**Biochemist:** Which surface of the target does the binder cover?

**Structural biologist:** The target is small ribosomal subunit protein bS6. The binder, an antibody Fv, covers a largely hydrophobic face of its β-sheet and the neighbouring loops, including a highly charged stretch toward the C-terminus. All structures and changes in binding here come from computation, not measurement.

**Biochemist:** The target sequence is: MALYEHVFLARQDIAPQQVDELLKTYKNVIESHGGKVERTENWGLRSLAYRIRKNRKAHYVLINIDAPAAAIAEMERQMRINEDILRYITIRVEKHEKEQSAMLSRPDRDDFPGKDEERPRPSRRQYEDVVEGGVE

The starting Fv is: VH: EVQLVESGGGLVQPGGSLRLSCAASGFMFIIHNMNWVRQAPGKGLEWVGQILNSLVDYTTHYAESVKGRFTISRDDSKNSLYLQMNSLKTEDTAVYYCAREALFIAGSLAYWGQGTTVTVSS VL: DIVMTQTPLSLSVTPGQPASISCKSSQSLLGDDGFEKLNWVLQKPGQSPQRLIYEASNRASGVPDRFSGSGSGTDFTLKISRVEAEDVGVYYCMQSLELITFGQGTKLEIK

Folding the sequences together gives this model.
């Protein structure tokens, strides 16, 4: 048993309900392999600083996990073959950081706007880029 | 609270090497992009370089003035950012700041450390 | 590289009076996402830099509403509606469209 922080990015064109289904799936994988999901944070659809597989946005999801390494390995194996998952990262931690709660209430709100309160866009053009390649 | 603490500055001769560290706390380091910015005595701010997070393959970029001499790295398990400086010149004398990009706003430097001083002189 | 040019490089203001700083970029800072990649940063005497404005006009958390940013394309302005003593320092504009480049800085002093 160890503590982990996990973030996954899901492709931009799936519905929020489908993201919730992904979360439920991976929570079940962890729990069926002797682990516990301590916390989940769905950050919603956010702009990527850099494109991933032609996505300019992704659904960001954080999962705090207390589990055997085998549970993590199986979750990651399933994520690797899921076409809705763009990227993920898992890191072993000594404790779950309070910054997860602070991320939701960050002093600089421009870093983490709510779903219903997305940042105003003072100027936006419809702009179609032909973009070759990217991180796959 | 977000904290960035630089260390490793000091006096070094031209041609020498120095390794700077930045210890991060109060946020999930692994998903953030990190930057080094420097300020020569009595001068303005100069961007040194960046390292992106693991979700975008730890990609690095450097200012032309340091390319080939400086290397940025990070250790996500230790919440640490590093700057390896080789072939130092007197014009590298500066306060070096660690800065974190805003999570969803590329390149916007939302948080800054207190800086560490590097002096390159014979 | 994108060159950032600030004017004035120095200004002296009576407390309570407005101040205005101009920043011009060598090319448009409008990103593909429709946001201007222009930031304003303040370095108070003896302190580390701090972000004031991002995306040309959005105040960072904790920044008083007497600070406002405006502009688009290549021309940007930071305004302080009523300068206070704690506003002294050096103000930098900073582009983040292609890597990062700072302006030369504008030193604000109190008369």
């Amino acid at each position: 048993m160890a503590l982990y922080e996990h973030v996954f990015l899901a492709r931009q064109d799936i519905a929020p309900q489908q993201v919730d289904e992904l979360l439920k799936t991976y929570k079940n994988v962890i729990e069926s392999h002797g682990g516990k999901v301590e916390r989940t944070e769905n950050w919603g659809l956010r702009s990527l600083a850099y494109r991933i597989r032609k996505n300019r946005k992704a659904h960001y999801v954080l999962i705090n996990i207390d589990a055997p390494a085998a549970a993590i390995a199986e979750m990651e194996r399933q994520m690797r073959i899921n076409e809705d998952i763009l990227r993920y990262i898992t890191i072993r931690v000594e404790k779950h950081e309070k910054e997860q709660s602070a991320m939701l209430s960050r002093p600089d709100r421009d870093d983490f706007p709510g779903k219903d309160e997305e940042r105003p866009r003072p100027s936006r053009r419809q702009y179609e880029d032909v973009v070759e390649g990217g991180v796959e | 609270e977000v904290q960035l603490v630089e260390s490793g500055g000091g006096l070094v001769q031209p041609g020498g090497s120095l390794r700077l560290s930045c210890a991060a706390s109060g946020f999930m380091f692994i998903i953030h992009n990190m930057n080094w910015v420097r300020q020569a005595p009595g001068k303005g701010l100069e961007w040194v370089g960046q390292i992106l997070n693991s979700l975008v393959d730890y990609t690095t970029h450097y200012a032309e003035s340091v390319k080939g001499r400086f290397t940025i790295s990070r250790d996500d398990s230790k919440n640490s950012l590093y700057l390896q400086m080789n072939s130092l010149k007197t014009e590298d004398t500066a306060v070096y700041y660690c800065a974190r990009e805003a999570l969803f706003i590329a390149g916007s430097l939302a948080y800054w450390g207190q800086g560490t001083t590097v002096t390159v002189s014979s | 590289d994108i060159v950032m040019t600030q004017t004035p490089l120095s200004l002296s203001v009576t407390p309570g009076q407005p101040a205005s700083i101009s920043c011009k970029s060598s090319q448009s800072l409008l990103g593909d996402d429709g946001f201007e990649k222009l930031n304003w940063v303040l370095q108070k005497p003896g302190q580390s830099p701090q972000r004031l404005i991002y995306e040309a006009s959005n105040r960072a958390s904790g920044v008083p509403d007497r600070f406002s940013g405006s502009g688009s394309g290549t021309d940007f302005t930071l305004k302080i509606s009523r300068v206070e003593a704690e506003d002294v320092g050096v103000y930098y504009c900073m582009q983040s469209l292609e890597l990062i480049t700072f302006g030369q800085g504008t030193k604000l002093e109190i008369k």

Numbering runs sequentially along each chain. Let's label binder residues heavy or light, so unlabelled ones are the target's. What does heavy Ile31→Val do in CDR-H1?

**Structural biologist:** Predicted binding is unchanged, so the starting design remains the template, our running best. Isoleucine rests against Val7 and Trp43 on the sheet, while the shorter valine reaches only Val7. A smaller hydrophobic group apparently suffices.

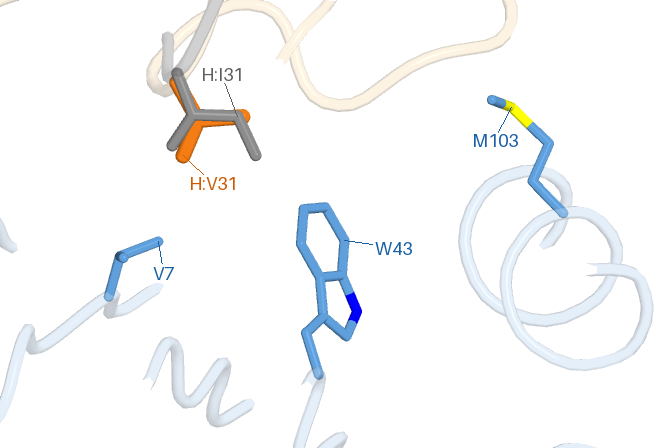
Heavy Ile31→Val, with the old side chain gray, the new one orange, and target Val7, Trp43 and Met103 blue. The close-ups each come from a single predicted structure, whose polar contacts are dashed; the text goes by what most predictions agree on, which may be fewer bonds.

**Biochemist:** What about heavy Ala102→Asn with light Gly34→His?

**Structural biologist:** The variant ranks about the same and is set aside. The original residues only graze Asp111 and Ser123, respectively. In a shifted pose, the asparagine hydrogen-bonds to the Asp110 backbone and the histidine lies against Arg125, with no evident benefit.

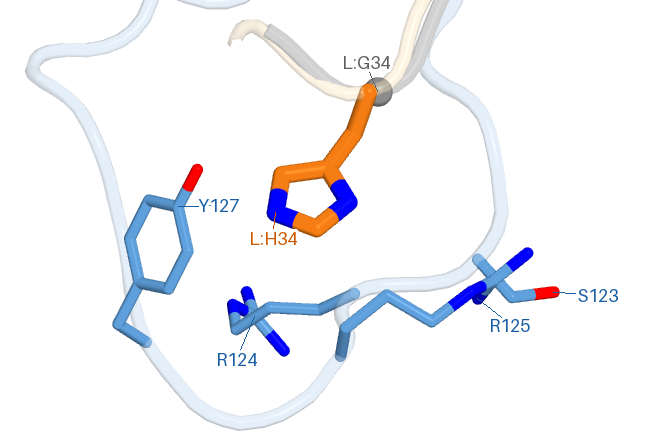
Light Gly34→His with target Ser123, Arg124, Arg125 and Tyr127.

**Biochemist:** And heavy Phe104→Arg, in CDR-H3?

**Structural biologist:** Predicted affinity decreases, so phenylalanine stays. Its ring sits among Arg46, Tyr60, Asp111 and Phe112. Arginine finds backbone hydrogen bonds and a salt bridge to Asp116, but brings its positive charge close to Arg46. That repulsion and the lost aromatic packing probably outweigh the gains.

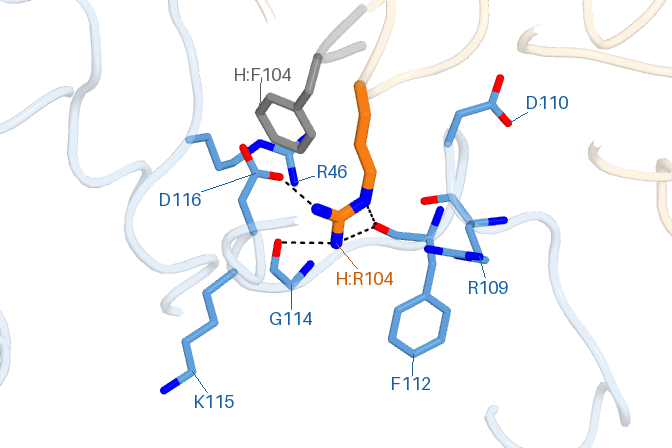
Heavy Phe104→Arg with target residues including Arg46, Asp110, Phe112 and Asp116.

**Biochemist:** Next door, how does heavy Leu103→His fare?

**Structural biologist:** It ranks worse and is dropped. Leucine leans on Trp43, which may suit the more polar histidine less well. The variant cannot be placed reliably on the target, so its contacts are unknown.

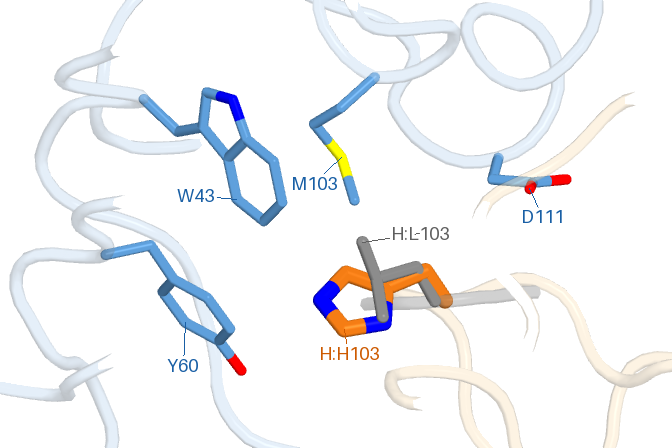
Heavy Leu103→His with target Trp43, Tyr60, Met103 and Asp111.

**Biochemist:** What happens with heavy Ala110→Asp?

**Structural biologist:** Predicted affinity holds steady, and the template stands. Neither side chain touches the target consistently. The pose shifts, and salt bridges from heavy Arg100 to Asp111 and light Arg51 to Asp110 disappear at no apparent cost.

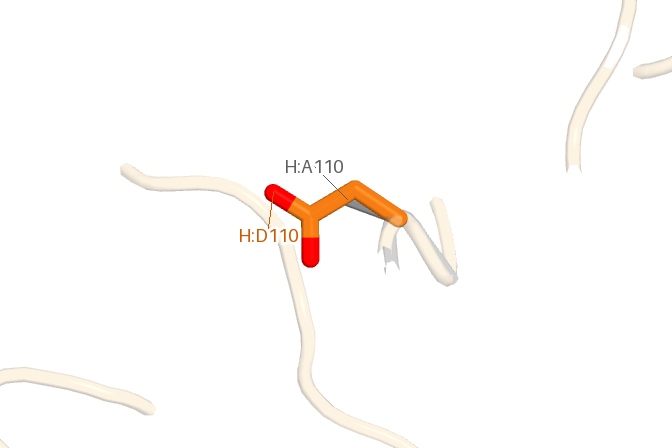
Heavy Ala110→Asp, with the old binder overlaid on the new pose and no target residue near enough to draw.

**Biochemist:** Suppose CDR-H2 takes heavy Ser54→Lys and heavy Leu55→Phe together?

**Structural biologist:** Predicted binding is improved, and this becomes the template. Lysine touches Ile89, as serine does. Phenylalanine keeps leucine's packing against Leu9, Arg87, Tyr88 and Ile89 and also reaches Val7, though a backbone hydrogen bond to Arg87 drops out. The larger ring may cover this hydrophobic patch more fully, but neither edit can be credited alone.

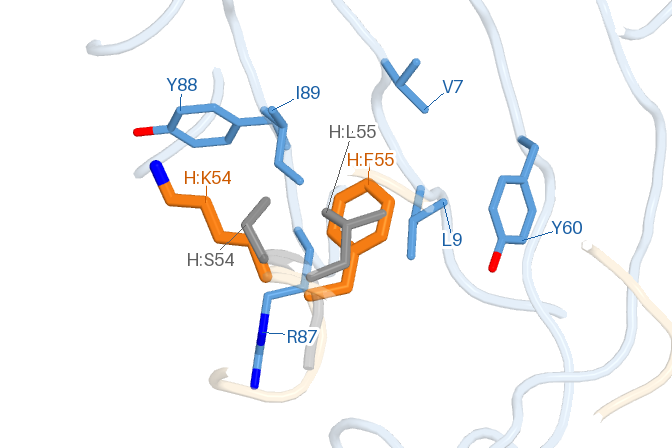
Heavy Ser54→Lys and Leu55→Phe with target residues including Val7, Leu9, Arg87 and Ile89.

**Biochemist:** What does heavy Ile31→Asn do?

**Structural biologist:** Predicted affinity decreases sharply, so isoleucine stays. No dependable pose emerges for the variant. Since valine is tolerated, the likely problem is putting a polar amide where isoleucine meets Val7 and Trp43.

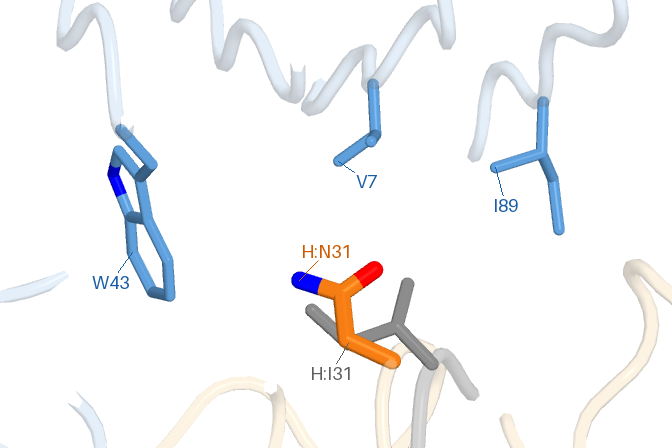
Heavy Ile31→Asn with target Val7, Trp43 and Ile89.

**Biochemist:** And heavy Met28→Asn, in the same loop?

**Structural biologist:** That is expected to be a much weaker binder and is dropped. Methionine lies across Glu5 and Val7, whereas asparagine loses both and meets Leu104 in an altered pose. The sheet seems to favor the longer, nonpolar side chain.

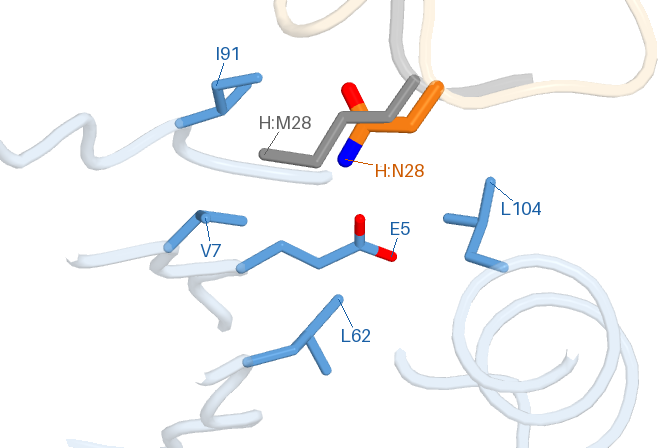
Heavy Met28→Asn with target residues including Glu5, Val7 and Leu104.

**Biochemist:** How about heavy Ile30→Ala?

**Structural biologist:** It ranks better and becomes the template. Isoleucine touches Ile89 and Ile91, alanine only Ile91, so local packing does not explain the gain. Removing bulk may let the Fv settle differently: the pose moves, and light Asp32 gains salt bridges to target Arg51 and Arg56.

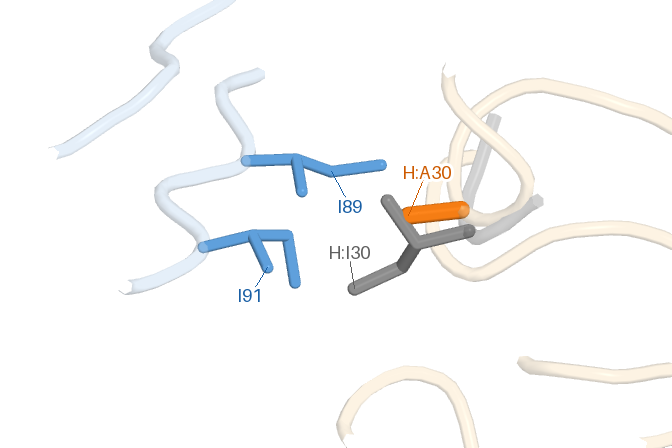
Heavy Ile30→Ala with target Ile89 and Ile91.

**Biochemist:** What comes of heavy Val56→Tyr, in CDR-H2?

**Structural biologist:** Predicted affinity increases, and the edit joins the template. Valine contacts only Tyr50. Tyrosine spreads across Ala49, Tyr50 and Ile52 and hydrogen-bonds to the Ala49 backbone. A broad ring with a polar tip plausibly suits a loop offering both nonpolar side chains and accessible backbone.

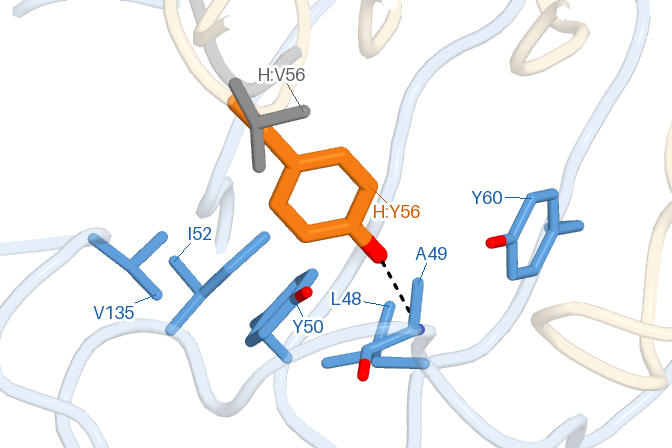
Heavy Val56→Tyr with target residues including Ala49, Tyr50 and Ile52.

**Biochemist:** And light Gly31→Trp, in CDR-L1?

**Structural biologist:** Predicted binding is unchanged, so glycine stays. Neither residue makes lasting contact with the target, which presumably leaves the large ring little to contribute.

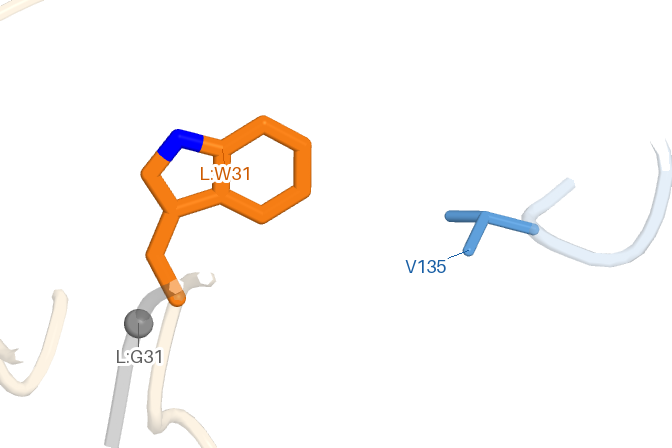
Light Gly31→Trp with target Val135.

**Biochemist:** How does heavy Ala110→Lys compare?

**Structural biologist:** It ranks level with the template and is not kept. Unlike alanine, lysine reaches the acidic loop, forming salt bridges with Asp108, Asp110 and Asp111. Yet neither charge at this position changes the ranking, perhaps because pairing with this loop barely repays the cost of shedding water.

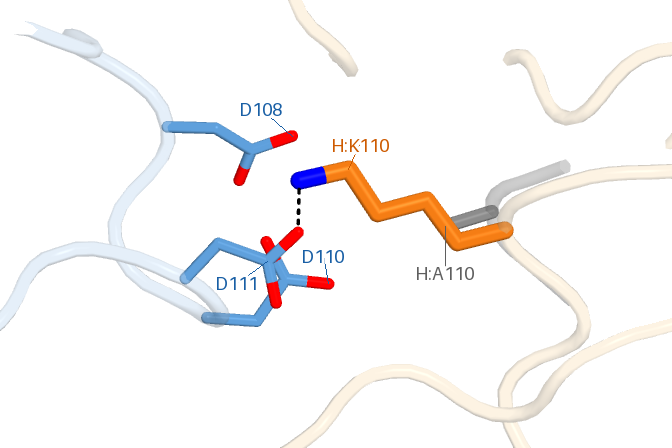
Heavy Ala110→Lys with target Asp108, Asp110 and Asp111.

**Biochemist:** What about heavy Asp57→Tyr with light Asn58→Lys?

**Structural biologist:** Predicted affinity is about the same, and neither edit carries forward. Tyrosine adds packing and a hydrogen bond with Arg87 where aspartate has no stable contact, while light position 58 stays unengaged. The shifted pose loses light-chain contacts with Arg119 and Arg121, possibly cancelling any gain.

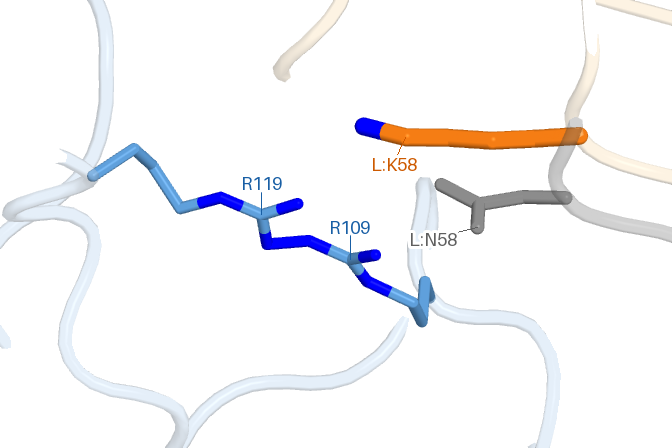
Light Asn58→Lys with target Arg109 and Arg119.

**Biochemist:** And heavy Tyr56→Ile with light Gly31→Glu?

**Structural biologist:** Predicted binding is reduced, so the template stands. Isoleucine keeps Tyr50 but gives up Ala49, Ile52 and the backbone hydrogen bond. Glutamate, like glycine, finds no regular partner. Losing the tyrosine is the likelier cause, although this variant does not separate the edits.

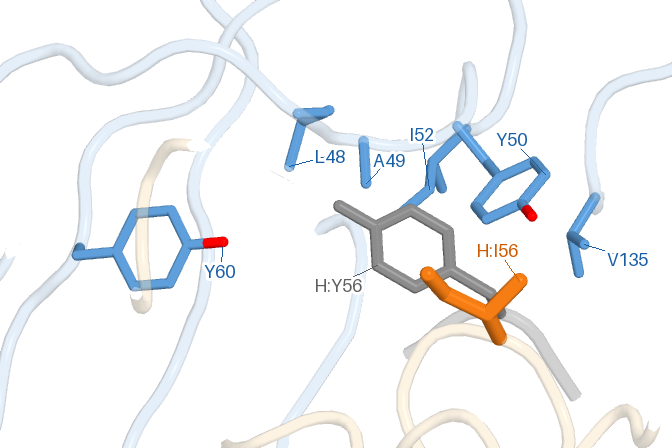
Heavy Tyr56→Ile with target residues including Ala49, Tyr50 and Ile52.

**Biochemist:** What does light Phe35→Gln do?

**Structural biologist:** The variant ranks about the same, and phenylalanine stays. The ring's packing against Arg119 and Arg121 gives way to a hydrogen bond with Arg119, apparently an even trade.

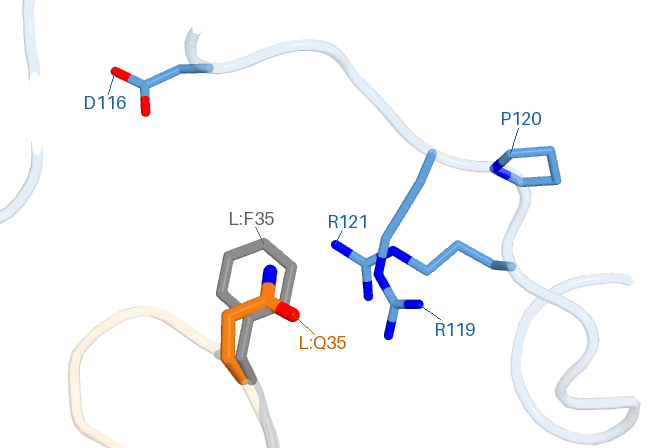
Light Phe35→Gln with target Asp116, Arg119, Pro120 and Arg121.

**Biochemist:** And light Gly34→Trp?

**Structural biologist:** Predicted binding is unchanged, so the edit is left out. Glycine brushes Arg121 and Pro122, while tryptophan, despite its size, finds no lasting contact in the shifted pose.

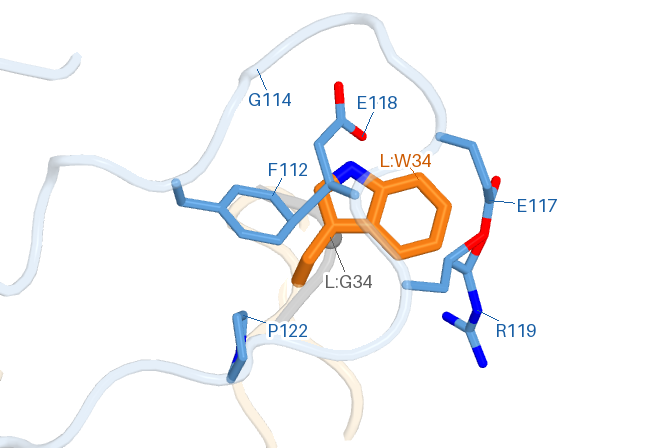
Light Gly34→Trp with target residues including Phe112, Arg119 and Pro122.

**Biochemist:** Which design ranks best overall?

**Structural biologist:** The template carrying heavy Ile30→Ala, Ser54→Lys, Leu55→Phe and Val56→Tyr, which is expected to be a far stronger binder than the start. Its sequence is: VH: EVQLVESGGGLVQPGGSLRLSCAASGFMFAIHNMNWVRQAPGKGLEWVGQILNKFYDYTTHYAESVKGRFTISRDDSKNSLYLQMNSLKTEDTAVYYCAREALFIAGSLAYWGQGTTVTVSS VL: DIVMTQTPLSLSVTPGQPASISCKSSQSLLGDDGFEKLNWVLQKPGQSPQRLIYEASNRASGVPDRFSGSGSGTDFTLKISRVEAEDVGVYYCMQSLELITFGQGTKLEIK

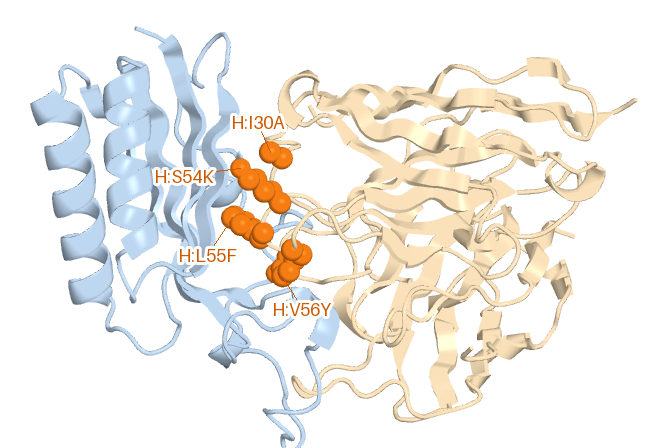
The whole final complex, with the target pale blue, the binder pale orange and side chains that differ from the start as orange spheres.

**Biochemist:** So what does this target want from a binder?

**Structural biologist:** The predictions favor hydrophobic heavy-chain contacts across the sheet: methionine at heavy 28, isoleucine or valine at heavy 31, leucine at heavy 103 against Trp43, and phenylalanine at heavy 104 beside Arg46 and Tyr60. They also favor a small alanine at heavy 30, lysine and phenylalanine as a pair at heavy 54 and 55, and tyrosine at heavy 56 along the loop around Tyr50.

They argue against polar replacements at heavy 28, 31 and 103, and against arginine at heavy 104. Extra salt bridges to the acidic loop and added bulk in CDR-L1 bring no predicted gain.